# Tuning a nanobody against ribosomal protein uS19

The target was uS19, a protein of the small ribosomal subunit.

Target sequence: MVKEFAYRGIPKEELDNMSLEKLFQLFNARQRRSLTRGITDGKRKLIEEIKAAKAGKLKNPIKTHVRDLIILPYMVDVTVNVFSGKEFRPVTIRTEMIGHYLGEYVITNRKVSHGAPGVGASRSSLYVPLK

Starting nanobody: QVQLVESGGGSVQAGGSLRLSCAASGNIRSIDAMGWFRQGPGKEREGVASIHTVLDFTYYTDSVKGRFTISQDNAKNTIYLQMNSLKPEDTAMYFCAGARDFDSLRGRPRPDLYWGRGTQVTVSS

Computed backbone of the complex, before any changes:
Amino acid sequence: MVKEFAYRGIPKEELDNMSLEKLFQLFNARQRRSLTRGITDGKRKLIEEIKAAKAGKLKNPIKTHVRDLIILPYMVDVTVNVFSGKEFRPVTIRTEMIGHYLGEYVITNRKVSHGAPGVGASRSSLYVPLK
Amino acid sequence: QVQLVESGGGSVQAGGSLRLSCAASGNIRSIDAMGWFRQGPGKEREGVASIHTVLDFTYYTDSVKGRFTISQDNAKNTIYLQMNSLKPEDTAMYFCAGARDFDSLRGRPRPDLYWGRGTQVTVSS
């Protein structure tokens, strides 16, 4: 097997076809609670636009200030322009992002908080680390 | 204020099917989830099935999994409960409920739920 990605031991192919109910059972308490509590108007609008994009009905690019949306399987392959503090940056949703917050994949202004100890771990202050 | 109106209850023989409906009206923006509770004779009201009306994920209590299916029609602000393979133990008053928080629709009733008046389901052996 040459899979580079597995979520909790589940390979990409299975994850891509997993139902929301089953995926919900795999999430931790923080992820589940983020999905179950009341939805802000901004999240509702973003979810509706993502659904329209999957159905081929979206006319304009998706732009949002929302960063705390948990990525779900049906959102894969949609491009969302997320505000980065200065401008909107495109994020194309990929399978590896499922269960993570949308904002984790947006280039933003970062505190330059490390010279990481150790060599090879050093990073430019101009990119957002992927999780 | 949210108003919830159930319909579709009735009597059926064991093994039969019924389909409940619940239409929501009024300030629908105050809820993000809807579901069904039931109260059998001498029992406390308990959650049966629920759906998050925005995110579309569902919950079922263990005793109805595989037999009951919850669904929605967003254009009509209506949820449905398709009840198949009914058993005498399913006999209860069924109440539609609405919630802001999906977790409030599981288990025992929580504060701040919106309630319908209920519809009776009777399953004879």

The site combined hydrophobic helix residues (L20, F24, L35, I47), a loop running through R37, G38 and I39, and charged residues including E21, R33, R44 and K51. Numbering is sequential along each chain, not an antibody scheme. Every structure and binding effect described here was predicted by computation, not measured.

Each mutant was compared with the parent sequence, meaning the best design up to that point. Substitutions always refer to the nanobody.

## 1. R100K

R100, in CDR3, rested on target G38 and hydrogen-bonded to the backbone of I39. Computed binding went up, and R100K entered the parent sequence. Lysine kept the same contacts, while binder L55 lost touch with target I39, so the contacts did not explain the gain.

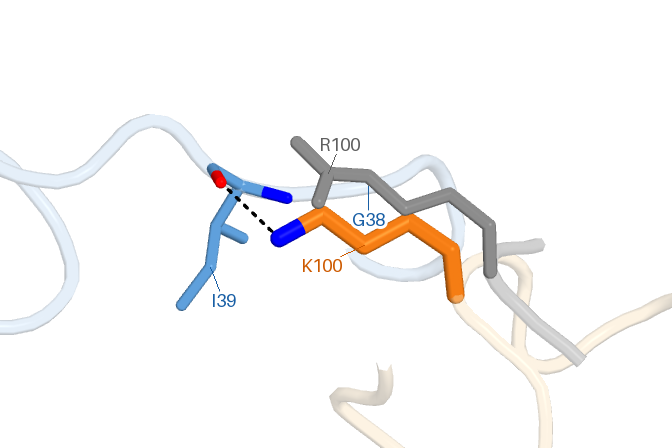
R100K beside target G38 and I39, with the old side chain gray, the new one orange and target residues blue. Only one of the repeated predictions is pictured each time, with dashes for its possible hydrogen bonds; the discussion ignores those that don't recur across predictions.

## 2. D32Y+T53I+F57P+K100Y

D32, in CDR1, formed a salt bridge with target R44 and, like K100, hydrogen-bonded to the I39 backbone. In CDR2, F57 lay against target L20 and L35, while T53 had no stable contact. The combination was computed to be strongly unfavorable, with no reliable binding arrangement. Removing both charged partners of the target loop may have contributed.

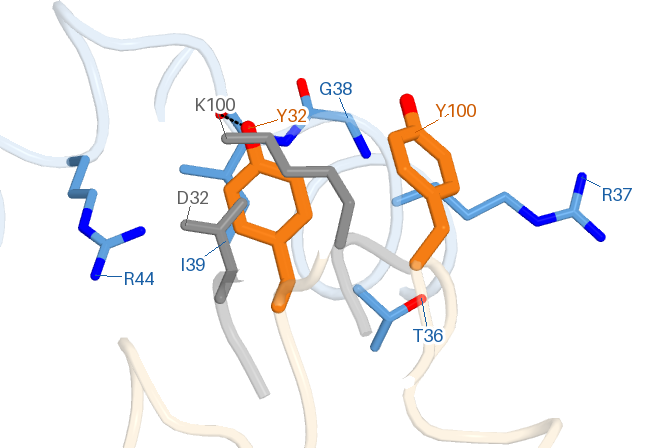
D32Y and K100Y near target T36, R37, G38, I39 and R44.

## 3. D32S+F57M+T58I+Y59G

D32 held target I39 and R44, F57 met L20 and L35, and T58 and Y59 grazed E21. Computed binding went down. S32 still touched target I39 but lacked the hydrogen bond and salt bridge, and M57 met F24 and L35. Binder D101 and D103 also lost their salt bridges to target R33, so weaker charge pairing was a plausible cause.

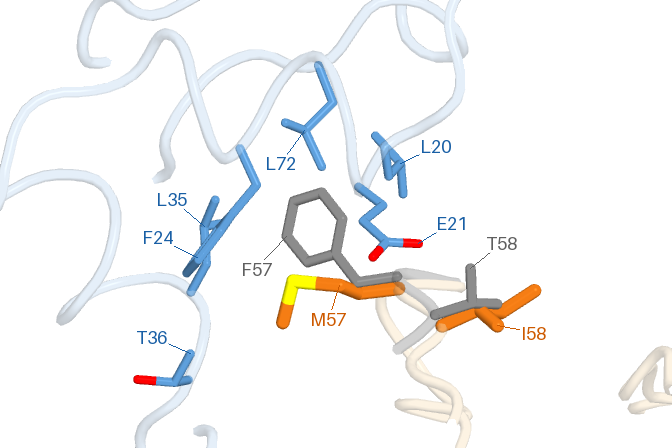
F57M and T58I with target L20, E21, F24 and L35.

## 4. V54I+F57L+K100R+L113F

V54 sat against target I39, R44 and I47, with a backbone hydrogen bond to K51. F57 contacted L20 and L35, K100 held the target loop, and L113 had no consistent partner. This set was computed to be unfavorable. L57 reached target L20, E21 and F24, but I54 and R100 both lost I39, and the R33 salt bridges disappeared. A looser hold on the loop may have mattered.

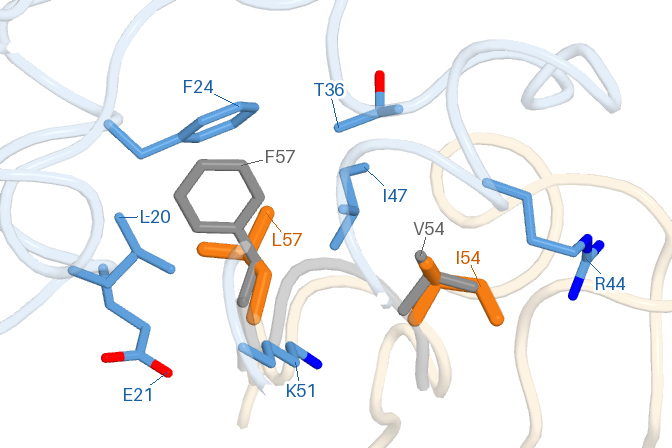
V54I and F57L with target L20, F24, R44, I47 and K51.

## 5. H52W

H52, in CDR2, only brushed target L35 and I39. With tryptophan, computed binding fell sharply, and the complex could not be modelled with confidence. The large, rigid indole probably did not fit beside the target loop.

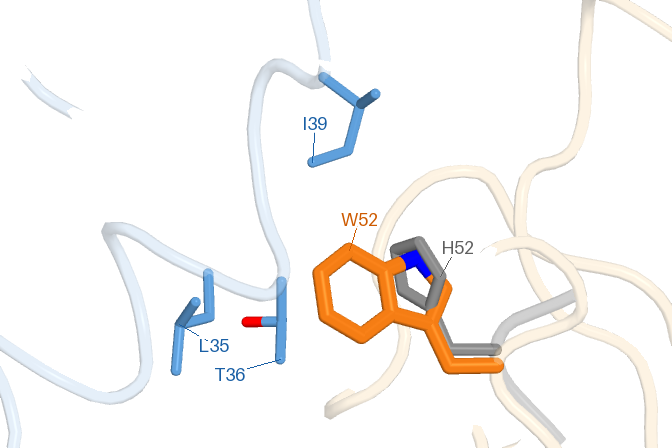
H52W next to target L35, T36 and I39.

## 6. L55Y

L55, in CDR2, leaned on target L35 and I47. The substitution was computed to be favorable and joined the parent sequence. Tyrosine kept those partners and also reached target I39, L69 and L72, suggesting that its ring filled a hydrophobic patch that leucine had only partly covered.

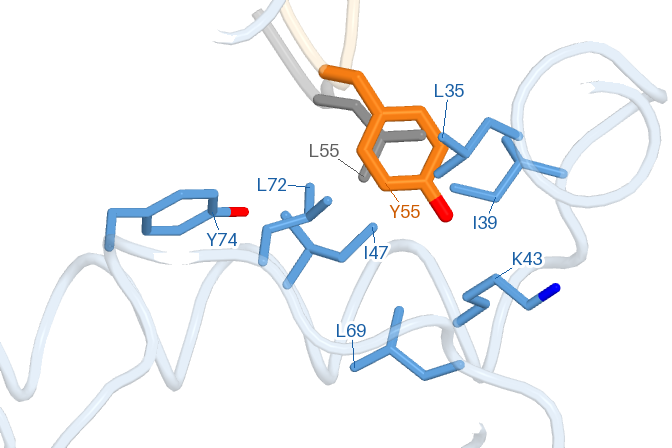
L55Y among target L35, I39, I47, L69 and L72.

## 7. F102T

F102, in CDR3, lay against target T36, and their backbones shared a hydrogen bond. Computed binding dropped steeply. Threonine preserved both interactions, leaving no direct explanation. Nearby, binder F57 left target T36 for L72, and K100 lost its bond to I39, so the ring may have helped position its neighbors.

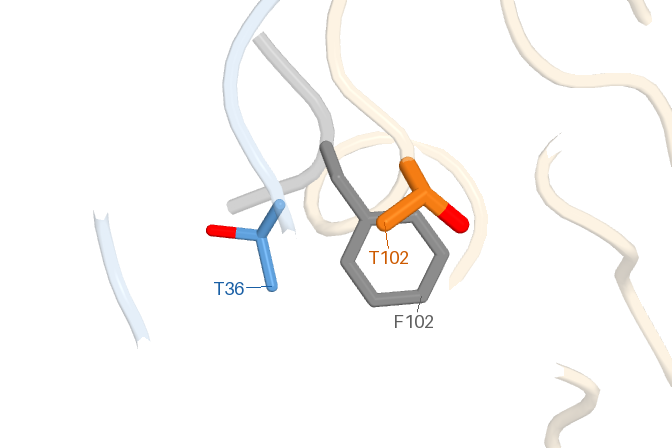
F102T beside target T36.

## 8. F57R

F57 nestled against target F24, L35 and T36. Arginine was computed to be highly unfavorable, and no dependable placement emerged. Burying a charge on this largely nonpolar surface was the likely cost.

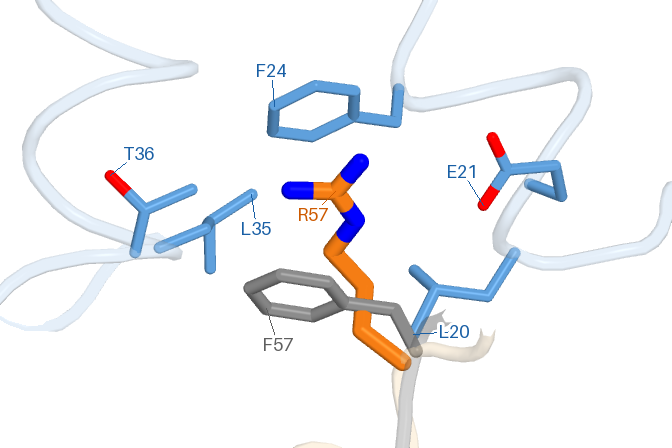
F57R facing target L20, F24, L35 and T36.

## 9. H52K+F57L+F102H+D103G

H52 skimmed target L35, and F57 covered F24, L35 and T36. F102 and D103 both hydrogen-bonded to target T36, and D103 also paired with R33. Computed binding rose, and all four substitutions passed into the parent sequence.

K52 hydrogen-bonded to the backbone of target T36 and R37 and touched I39, plausibly offering its amine to exposed carbonyls. L57 settled on target L20, E21 and F24, H102 kept the T36 contacts, and binder T58 gained a backbone hydrogen bond to target E21. These gains apparently outweighed the loss of D103's polar contacts and binder D56's salt bridge to target K51, though no single substitution could be credited.

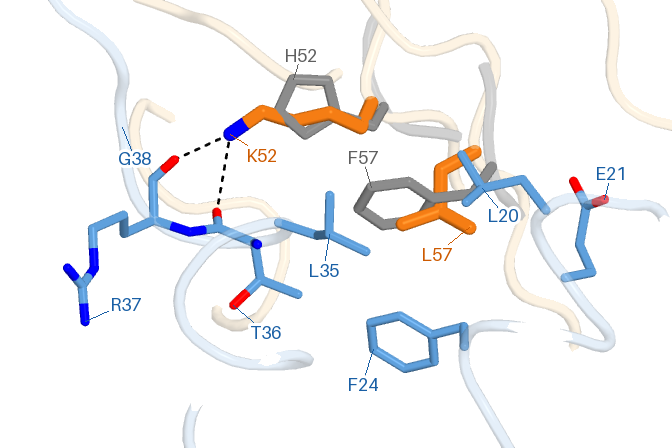
F57L and H52K with target L20, E21, F24, T36 and R37.

## 10. R29Y+Y55L+K100R+G103L

R29, in CDR1, lay against the like-charged target R44. Y55 covered target L20, L35, I47 and L72, K100 held G38 and I39, and G103 grazed T36. Together the substitutions lowered computed binding. Y29 removed a charge repulsion and L103 met target R33 and T36, but L55 retained only L35 and I47. That shrinkage, reversing mutant 6, probably contributed, as may the reversal of mutant 1.

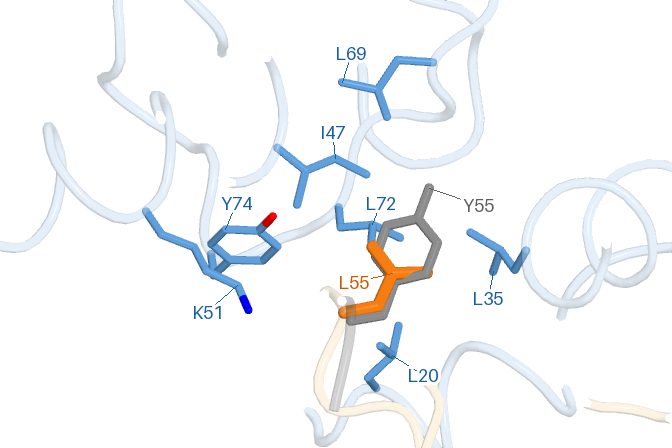
Y55L with target L20, L35, I47 and L72.

## 11. D101E

D101, in CDR3, formed a salt bridge with target R33. The substitution was computed to be very unfavorable. Glutamate kept the bridge and added contact with target R37, while binder R29 moved off target R44. These contacts did not account for so large a loss, though the longer side chain may have displaced CDR3.

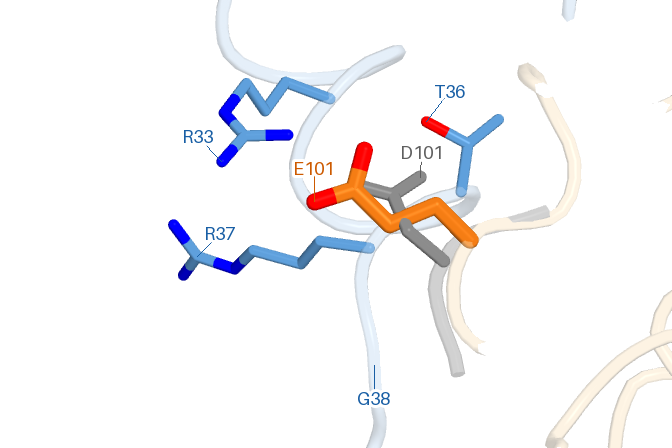
D101E near target R33, T36, R37 and G38.

## 12. R29S+T53S+Y55K+G103S

R29 touched target R44 and Y55 filled the hydrophobic patch, while T53 and G103 lightly met K51 and T36, respectively. Computed binding went far down, with no trustworthy model of the complex. Placing charged K55 among the target's leucines and isoleucines was the likeliest culprit, but was not tested alone.

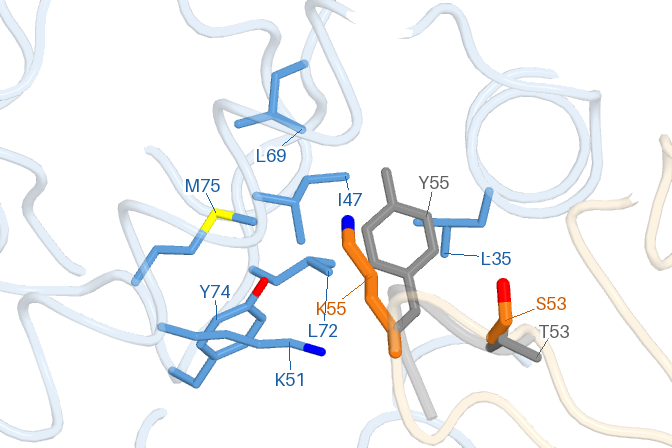
Y55K and T53S, overlaid on the parent sequence's pose, near target L35, I47, K51 and L72.

## 13. T53P

T53 made only glancing contact with target K51. Computed binding was essentially unchanged, and the parent sequence stayed. Proline grazed the same residue. Although binder L57 lost target E21 and K100 lost its I39 hydrogen bond, this peripheral position seemed to tolerate a rigid residue.

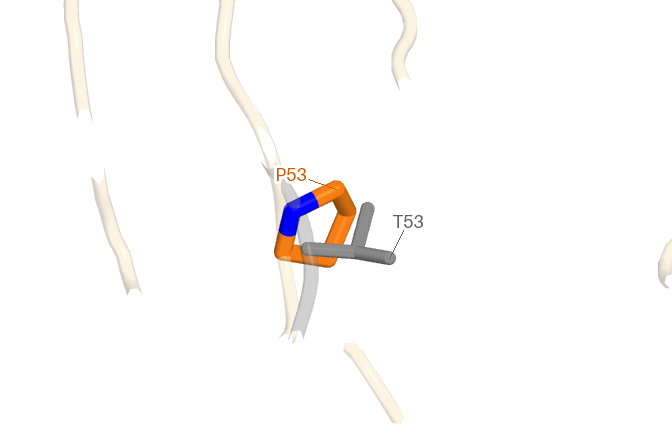
T53P, with no target residue close enough to draw.

## 14. T58P

T58 hydrogen-bonded to target E21 through both backbone and side chain. Computed binding held about level, so the substitution was not adopted. Proline, which cannot donate hydrogen bonds, simply rested on E21. Those bonds may have been worth little, or added rigidity may have offset their loss.

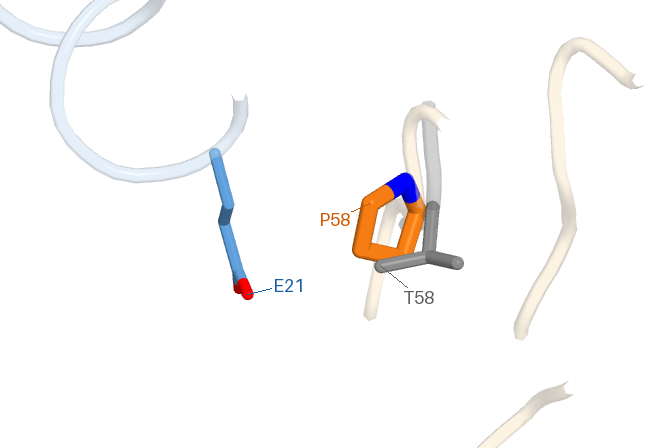
T58P beside target E21.

## 15. D56P

D56, in CDR2, was in faint contact with target E21. Here computed binding declined sharply. P56 brushed target L20 and E21, but binder K52 lost its hydrogen bond to target T36, L57 lost E21, and D101 lost R33. Proline probably distorted the turn between Y55 and L57, with effects spreading across the interface.

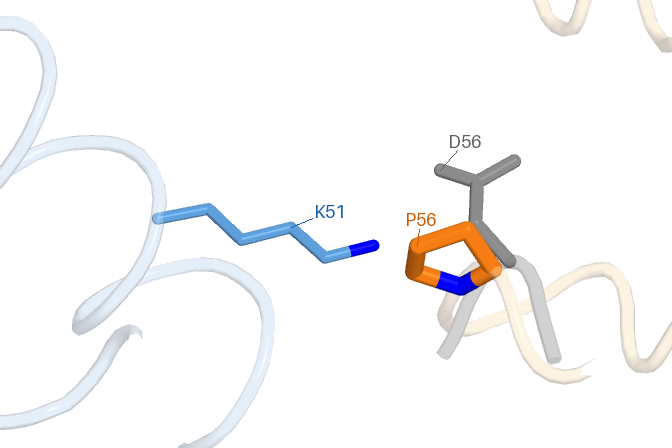
D56P near target K51.

## 16. K52N

K52 hydrogen-bonded to the backbone of target T36 and R37 and lay against I39. Asparagine was computed to be markedly unfavorable. It bonded to the target L35 backbone instead, and binder D101 lost its bridge to target R33. Short and neutral, it apparently could not replace lysine's reach and charge.

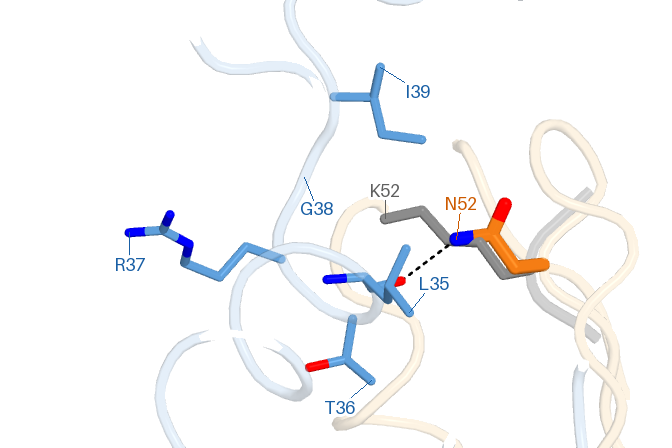
K52N along target L35, T36, R37, G38 and I39.

## 17. L57Y

L57 sat on target L20, E21 and F24. Computed binding plunged, and no convincing complex was predicted. Phenylalanine had fitted here earlier, so a ring alone was unlikely to be the problem. The hydroxyl may have been poorly accommodated, or the substitutions of mutant 9 may have left less room.

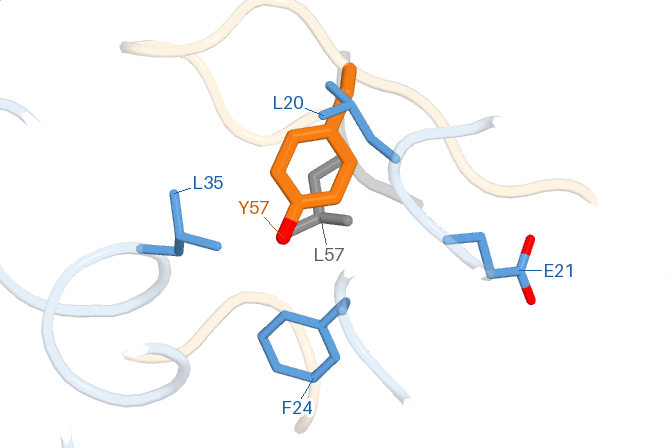
L57Y facing target L20, E21, F24 and L35.

## The resulting design

The best design was mutant 9, carrying H52K+L55Y+F57L+R100K+F102H+D103G relative to the start. Its computed binding was far higher than the starting nanobody's, although the predicted interface was only moderately confident.

Final sequence: QVQLVESGGGSVQAGGSLRLSCAASGNIRSIDAMGWFRQGPGKEREGVASIKTVYDLTYYTDSVKGRFTISQDNAKNTIYLQMNSLKPEDTAMYFCAGAKDHGSLRGRPRPDLYWGRGTQVTVSS

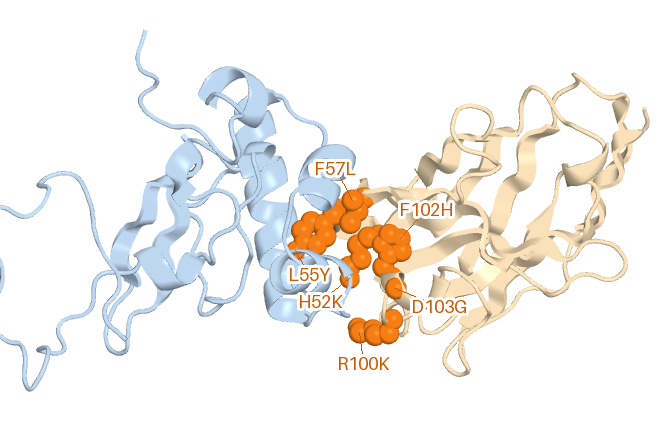
The final complex, with the target pale blue, the nanobody pale orange and side chains that differ from the start as orange spheres.

## What the target wants

The predictions favored nonpolar coverage of the target's helices together with polar contacts to its loop backbone. On the binder, that meant a large aromatic, Y55, over target L20, L35, I47 and L72, flanked by hydrophobic V54 on I39 and I47 and L57 on L20 and F24.

Along target T36 to I39, they favored long, positive side chains, binder K52 and K100, and a ring at 102 beside target T36. Short acidic residues, binder D32 and D101, paired with target R44 and R33, although D32 was never changed alone.

The predictions argued against tryptophan or asparagine at binder position 52, proline at 56, arginine or tyrosine at 57, glutamate at 101, threonine at 102 and, less certainly, lysine at 55. Positions 53 and 58 accepted proline with no computed benefit.